# Nanobody mutations at a helical site on a gammaproteobacterial tail protein

The target, a tail protein from Gammaproteobacteria, is represented by this sequence: MLEKTQTFAGQLGKLLNVETPDWKLPYEFQGNMVDMAAKGGMDNTARDALSLNIRDWSLDFNQDQKDLQSTAATMIEGGVSALQDLSRYMPDIAKAATASRDSAQSWAQAALATRDKLNIAPDDFRFAQNMLYSVAKSGGGSVAEQTQWINAFAGKTGAQGKEGIAELTATMQIAMKKCP

The starting nanobody (VHH) has the sequence: QVQLQESGGGLVQAGGSLRLSCAASGSISSIYFTGWYRQAPGKEREFVAGIYRRGGTLYADSVKGRFTISRDNAKNTVYLQMNSLKPEDTAVYYCAVAINNLNIVFLLNPEGYDYWGQGTQVTVSS

This is the structural model for those sequences.
Amino acid sequence: MLEKTQTFAGQLGKLLNVETPDWKLPYEFQGNMVDMAAKGGMDNTARDALSLNIRDWSLDFNQDQKDLQSTAATMIEGGVSALQDLSRYMPDIAKAATASRDSAQSWAQAALATRDKLNIAPDDFRFAQNMLYSVAKSGGGSVAEQTQWINAFAGKTGAQGKEGIAELTATMQIAMKKCP
Amino acid sequence: QVQLQESGGGLVQAGGSLRLSCAASGSISSIYFTGWYRQAPGKEREFVAGIYRRGGTLYADSVKGRFTISRDNAKNTVYLQMNSLKPEDTAVYYCAVAINNLNIVFLLNPEGYDYWGQGTQVTVSS
């Protein structure tokens, strides 16, 4: 009986050794993941999968794990509770943060604003993001400034979706050049 | 293309142990995630455990502490060590691999996998 299974101490030793490099840094990270999972209605497996994804995206897109964690929390607080939707946003947000001077947090706020004010679905956020990035790259305002514009002025033009973001970014470029 | 060969299933008494193997061959360098699923009669496939290309592991709550997933890169084989087996663990166990995927959350659902093994029966008697 005892020879058929590893001792509990031996199994714990394997687990501790495998997790030691990751385990030492993540006490605060781990607690934040538990809090986020509770707010998002995630079970433990989904929470652990998101944790692995945040680490993977951090490496792939050269973003700080803590910044991506807080960014995911912002999306969940903003009503992105379905994990499939969150997982559509997060790689695009992380990639854009690395490609631009704007933070992952700023891109998360832009995602929520374009969803709420222009009805941009998660699958269409990359299109909206490219529009916002182009404006920022041409000196037309940071993503945070454009997000303030979207929150203030979207819906007043009536256009929605991809047409809405295209029209609004053209208007933002004109207005921001006149009043830097 | 990836081929998967499962082995190690069988009949075991409750409290016993089995070790399942999933040997991969073919274009294996692009494997992102290897998962084990199980399907009991009349139920949907459910996630059991998985191992990510960078070594991270995931477990369903129902098997945590009893099952251990591991990988031998030299043999291109993923193992599922199943201890303290219960009658409710009775199912066909499938291994599956996902290739070129950046989203482990989607791999909690079977739709995210590119290649599946044939399945191996595990039966746990009372």

The site is helical, spanning target residues Asn44 to Asp60 and Leu83 to Arg88. The nanobody's CDR2 loop faces the acidic Asp56 and Asp60, while CDR3 covers a largely nonpolar surface around Ala49. Both chains are numbered sequentially, without an antibody numbering scheme.

All structures and binding effects here are computed, not measured, and may be mistaken. Each variant is compared with the parent sequence, the best design up to that point.

## 1. Y52F and N103E

Together, Y52F in CDR2 and N103E in CDR3 are predicted to weaken binding greatly. In the parent, Tyr52 hydrogen-bonds to target Asp56, and Asn103 to the backbone of target Ser87. Phenylalanine lacks the hydroxyl, and glutamate cannot donate a hydrogen bond as an amide does. Either loss could matter, but the variant cannot be placed reliably on the target.

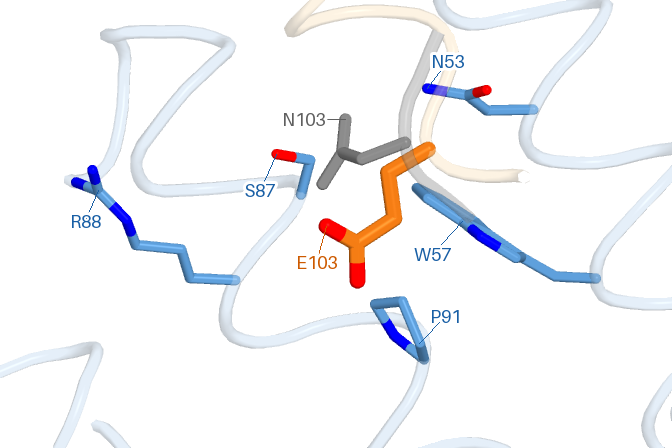
N103E is shown with the old side chain in gray, the new in orange, and target residues, including Asn53, Trp57 and Ser87, in blue. Each close-up shows one of several predicted models, with close polar atoms joined by dashes; the text follows the consensus of the predictions, so the two can differ.

## 2. Y52N

The CDR2 mutation Y52N is predicted to strengthen binding. Asparagine keeps the hydrogen bond to target Asp56 without the ring's packing, suggesting that a compact donor suffices. The nanobody's Arg53 loses its salt bridges and Leu58 its contact with target Leu52, so contacts alone do not explain the gain. Y52N enters the parent sequence.

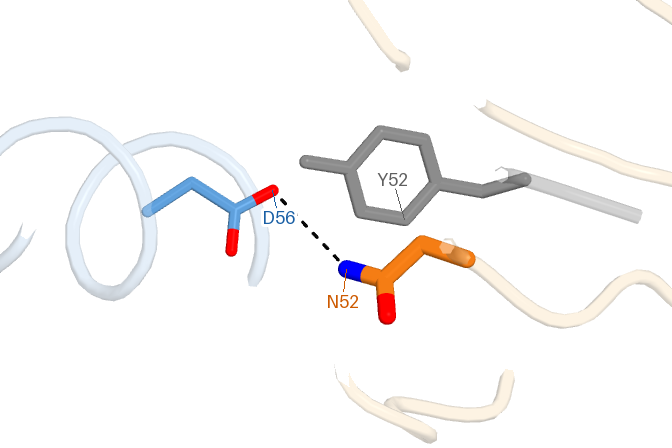
Y52N is shown beside target Asp56.

## 3. L58S

With L58S in CDR2, binding is predicted to weaken sharply. Leucine rests against target Thr45, Asp48 and Ala49, which the short, polar serine only grazes. The lost nonpolar packing is the likely cause, and a restored salt bridge from nanobody Arg53 to target Asp60 does not compensate. Leu58 stays.

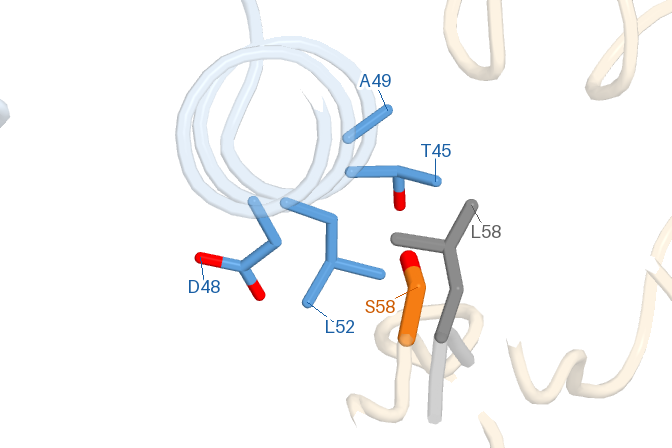
L58S is shown with target Thr45, Asp48, Ala49 and Leu52.

## 4. L58F and L108T

Combining L58F in CDR2 with L108T in CDR3 is predicted to weaken binding severely. Both leucines lie against target Thr45 and Ala49 in the parent, and the variant has no dependable bound arrangement. Phenylalanine may crowd this patch, or threonine may cover too little of it. Neither is kept.

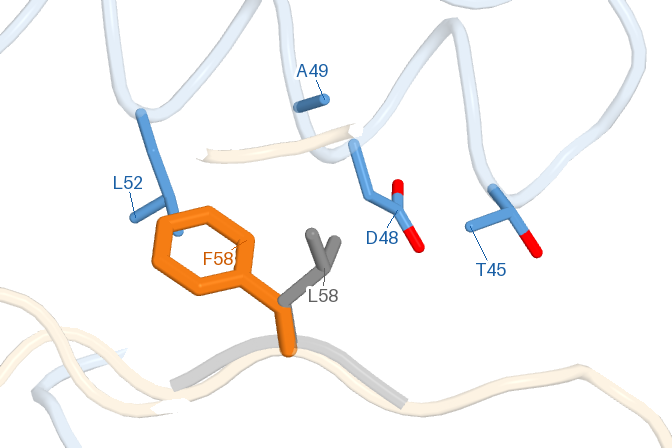
L58F, laid onto the earlier design's pose, is shown near target Thr45, Asp48, Ala49 and Leu52.

## 5. Y59F

Y59F, in CDR2, is predicted to leave binding essentially unchanged. Either ring makes only glancing contact with target Thr45, so the hydroxyl appears to contribute little. The parent sequence stands.

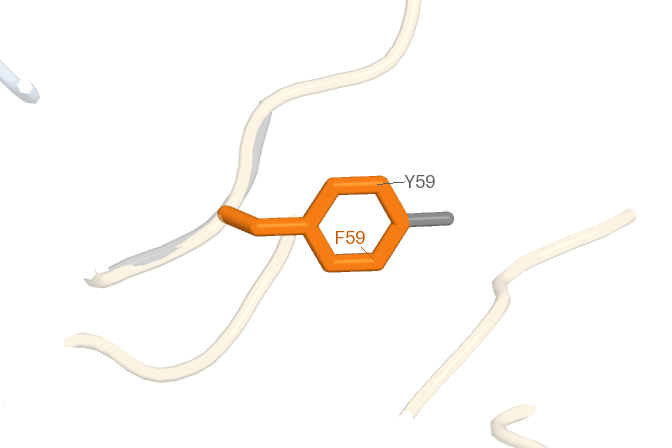
Y59F is shown with no target residue close enough to draw.

## 6. R54Y and L58N

The CDR2 pair R54Y and L58N is predicted to weaken binding substantially. Arg54 forms salt bridges with target Asp56 and Asp60, whereas tyrosine offers packing and a hydrogen bond without the complementary charge. Asn58 hydrogen-bonds to the backbone of target Thr45 and still meets Ala49, but covers less than leucine. The nanobody shifts, and its Leu108 leaves target Ala46. Both mutations plausibly contribute, and both are discarded.

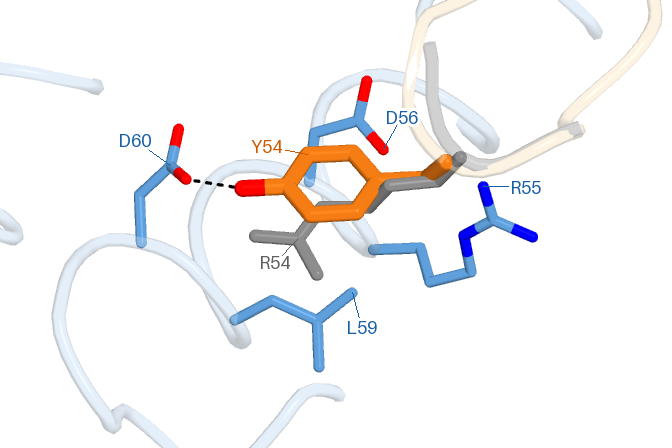
R54Y is shown with target Arg55, Asp56, Leu59 and Asp60.

## 7. L102Q and F106L

In CDR3, L102Q with F106L is predicted to strengthen binding. Position 102 skims target Asn53 before and after, and glutamine also brushes Asp60, polar surroundings that may suit an amide. Leu106 preserves phenylalanine's contacts with target Gln84 and Arg88, while nanobody Arg53 regains its salt bridge to Asp60. The gain cannot be assigned to either mutation, and both are carried forward.

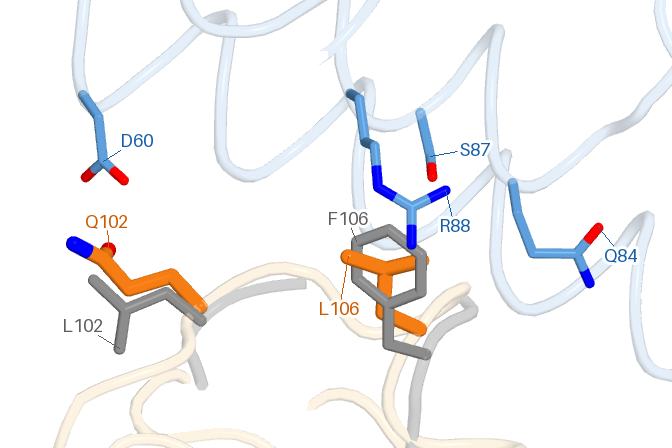
F106L and L102Q are shown with target Asp60, Gln84, Ser87 and Arg88.

## 8. N52R, T57I, I104Q and V105Q

N52R and T57I in CDR2, with I104Q and V105Q in CDR3, are predicted to weaken binding greatly. Arg52 gains a salt bridge to target Asp56, and position 57 remains peripheral. However, Gln104 abandons isoleucine's contacts with target Ala49, Leu52 and Asn53, and Gln105 leaves Ala49, Leu50 and Leu83 for Trp57. The nanobody shifts, and its Asn103 loses its bonds to target Ser87. Putting polar side chains on a hydrophobic surface is a likely, though unisolated, cause. None is retained.

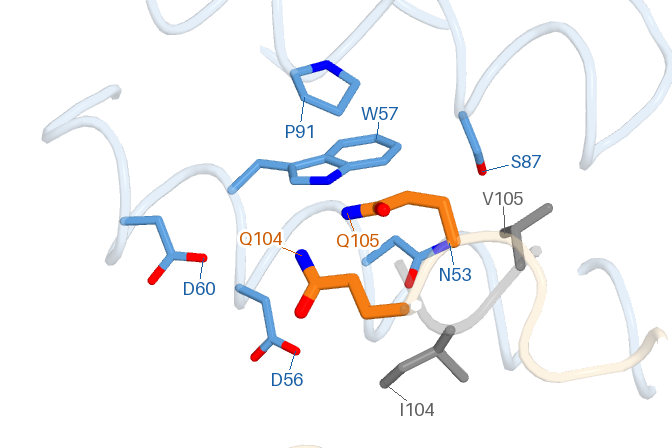
V105Q and I104Q are shown near target Asn53, Asp56, Trp57 and Ser87, with the old binder laid onto the new pose.

## 9. Y59F

On the current parent, Y59F is predicted to make no appreciable difference to binding. Both rings again remain at the margin of target Thr45, and the mutation is not adopted.

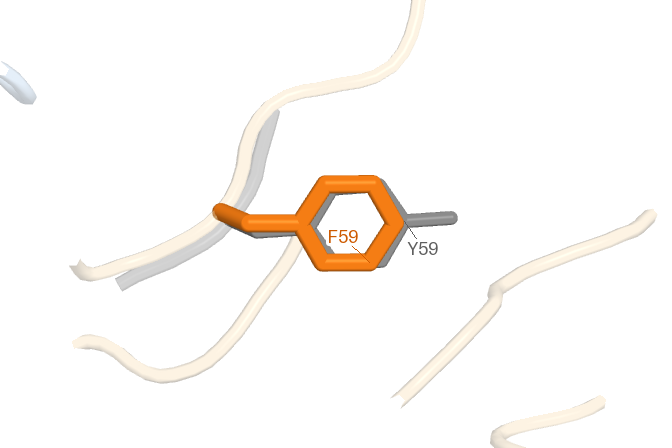
Y59F appears alone, as no target residue lies near enough to draw.

## 10. I28T, R53H, G55P and Y59F

I28T in CDR1, with R53H, G55P and Y59F in CDR2, is predicted to strengthen binding. Position 28 makes no lasting target contact, Phe59 stays marginal, and His53 gives up the salt bridge to target Asp60. Unlike glycine, Pro55 forms a backbone hydrogen bond to target Arg55, and nanobody Arg54 trades packing against target Leu59 for Asp56. Proline may hold the loop in a favorable shape, although its effect is not isolated. All four mutations join the parent sequence.

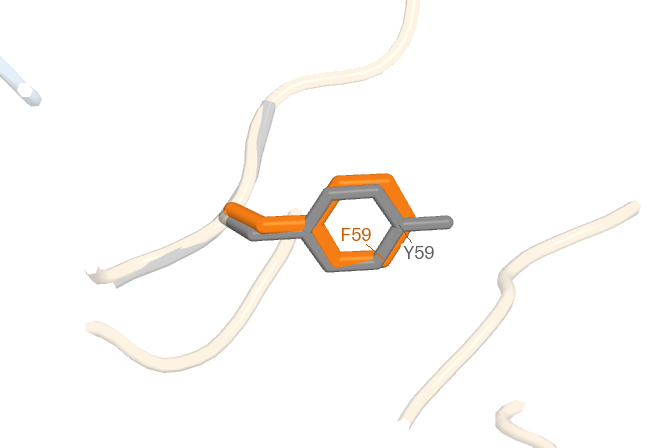
Y59F is shown, with no target residue within drawing range.

## 11. F59G and L108F

Binding is predicted to weaken with F59G in CDR2 and L108F in CDR3. Gly59 gains a backbone hydrogen bond to target Thr45, and Phe108 meets target Thr45, Ala46 and Ala49 as leucine does. Despite gains elsewhere, nanobody Leu58 loses Thr45 and Asn103 loses its bond to target Asn53. A looser backbone or a bulkier side chain may disturb these neighbors. The parent is unchanged.

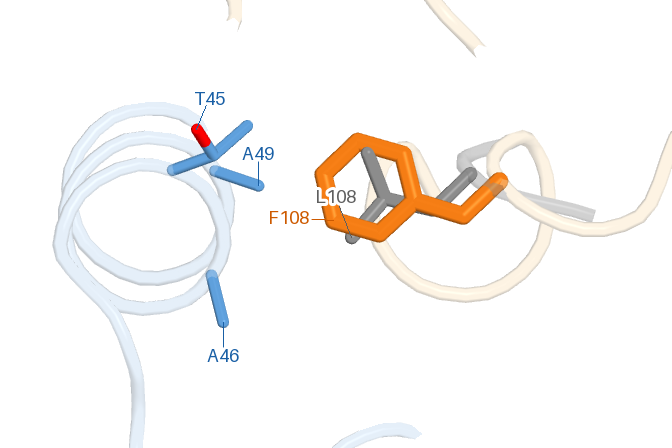
L108F is shown against target Thr45, Ala46 and Ala49, with the old binder laid onto the new pose.

## 12. N52H and I104V

N52H in CDR2 and I104V in CDR3 are predicted to leave binding about the same. Histidine maintains the hydrogen bond to target Asp56. Valine keeps isoleucine's packing against target Ala49, Leu52 and Asn53, and the backbone bond to Asn53. Conserved chemistry probably explains the tolerance, but neither mutation is carried forward.

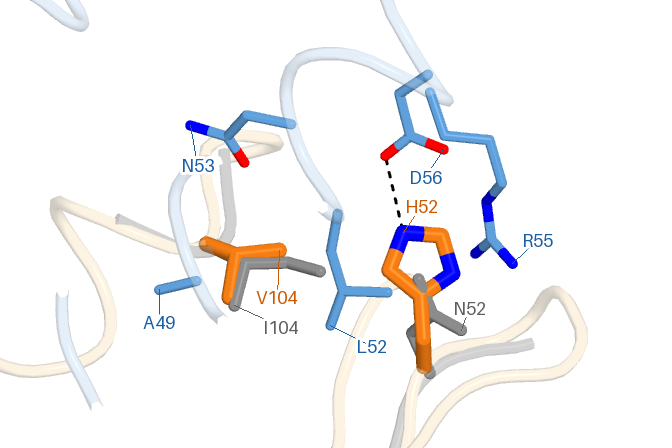
I104V and N52H are shown with target Ala49, Leu52, Asn53 and Asp56, the old binder laid onto the new pose.

## 13. N103S, I104V, L108F and N109F

The CDR3 mutations N103S, I104V, L108F and N109F are predicted to weaken binding sharply. Ser103 still bonds to target Asn53 and Ser87, but not to the Ser87 backbone. Val104 now packs only against target Leu52, Phe108 keeps leucine's partners, and position 109 stays at the fringe of target Gln84. Nanobody Phe47 and Val105 also lose target Thr45 and Leu50, respectively. Since valine fits at 104 in variant 12, the combination probably unsettles the loop. It is rejected.

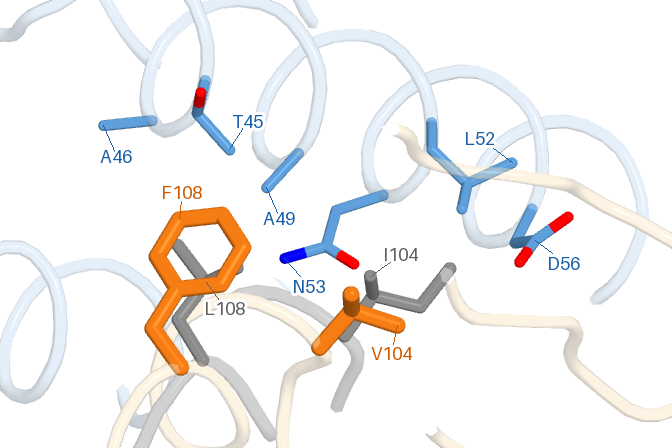
I104V and L108F are shown with target Thr45, Ala46, Ala49, Leu52 and Asn53.

## 14. P55G and V105A

Pairing P55G in CDR2 with V105A in CDR3 is predicted to weaken binding. Glycine loses the backbone bond to target Arg55. Valine spans target Ala49, Leu50, Leu83 and Ser87, whereas alanine reaches only Leu83. Greater flexibility and an underfilled pocket may both contribute, and the parent is retained.

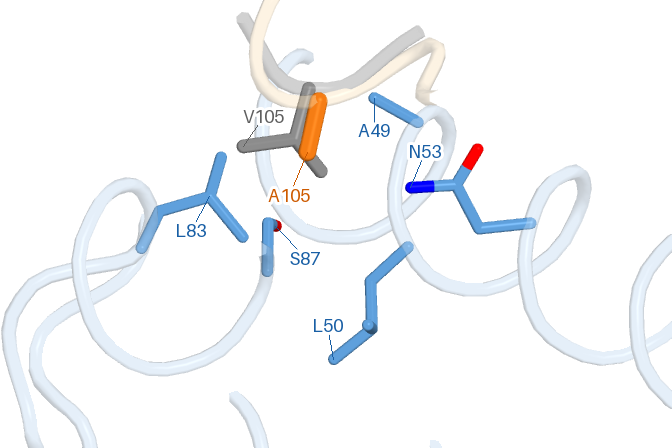
V105A is shown among target Ala49, Leu50, Leu83 and Ser87.

## 15. G56S and L106F

G56S in CDR2 with L106F in CDR3 is predicted to weaken binding. Ser56 turns glycine's faint contacts into packing against target Leu52 and a hydrogen bond to Arg55. Phe106 extends beyond target Gln84 to Ser87 and Arg88. Yet nanobody Pro55 loses its bond to Arg55, and Asn103 a bond to Ser87, suggesting that the new contacts displace more useful ones. Neither mutation is kept.

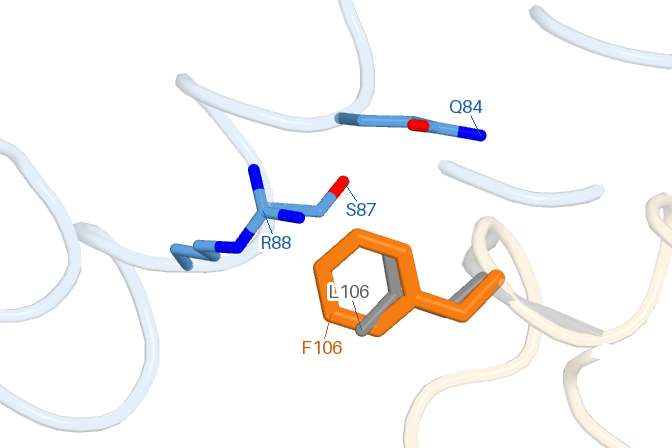
L106F is shown near target Gln84, Ser87 and Arg88, with the old binder laid onto the new pose.

## The resulting design

The best design is variant 10, carrying I28T, Y52N, R53H, G55P, Y59F, L102Q and F106L. It is predicted to bind far more strongly than the starting nanobody, with a confidently modelled interface.

Its sequence is: QVQLQESGGGLVQAGGSLRLSCAASGSTSSIYFTGWYRQAPGKEREFVAGINHRPGTLFADSVKGRFTISRDNAKNTVYLQMNSLKPEDTAVYYCAVAINNQNIVLLLNPEGYDYWGQGTQVTVSS

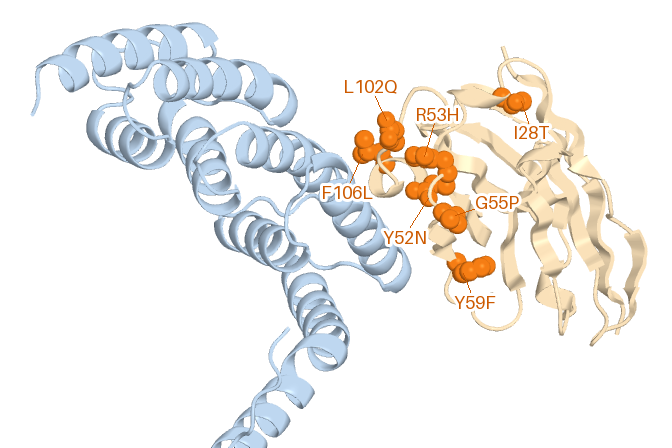
The final complex is shown with the target in pale blue, the binder in pale orange and the side chains that differ from the start as orange spheres.

## What the predictions favor

The predictions favor medium-sized aliphatic side chains over the target's nonpolar surface. Nanobody Leu58 and Leu108 cover the Thr45–Ala49 patch, isoleucine or valine at 104 meets target Leu52, and Val105 reaches target Leu50 and Leu83. Leu106 suffices beside target Gln84. Only Leu58 is tested alone, making it the clearest case.

Around this core, the favored nanobody has asparagine or histidine at 52 bonding to target Asp56, Arg54 pairing with target Asp56 and Asp60, Pro55 beside target Arg55, and Asn103 bridging target Asn53 and Ser87. Framework residues Phe47, Asp61 and Lys64 meet target Thr45, Asn44 and Asp48, respectively, but remain untested. Arginine at 53 and the hydroxyl at 59 appear dispensable.

The predictions disfavor variants with polar residues at nanobody positions 58, 104, 105 or 108, phenylalanine at 58 or 108, or alanine at 105, although most of this evidence comes from combined mutations. Added contacts are no guarantee of better predicted binding when they disturb the existing packing and hydrogen bonds.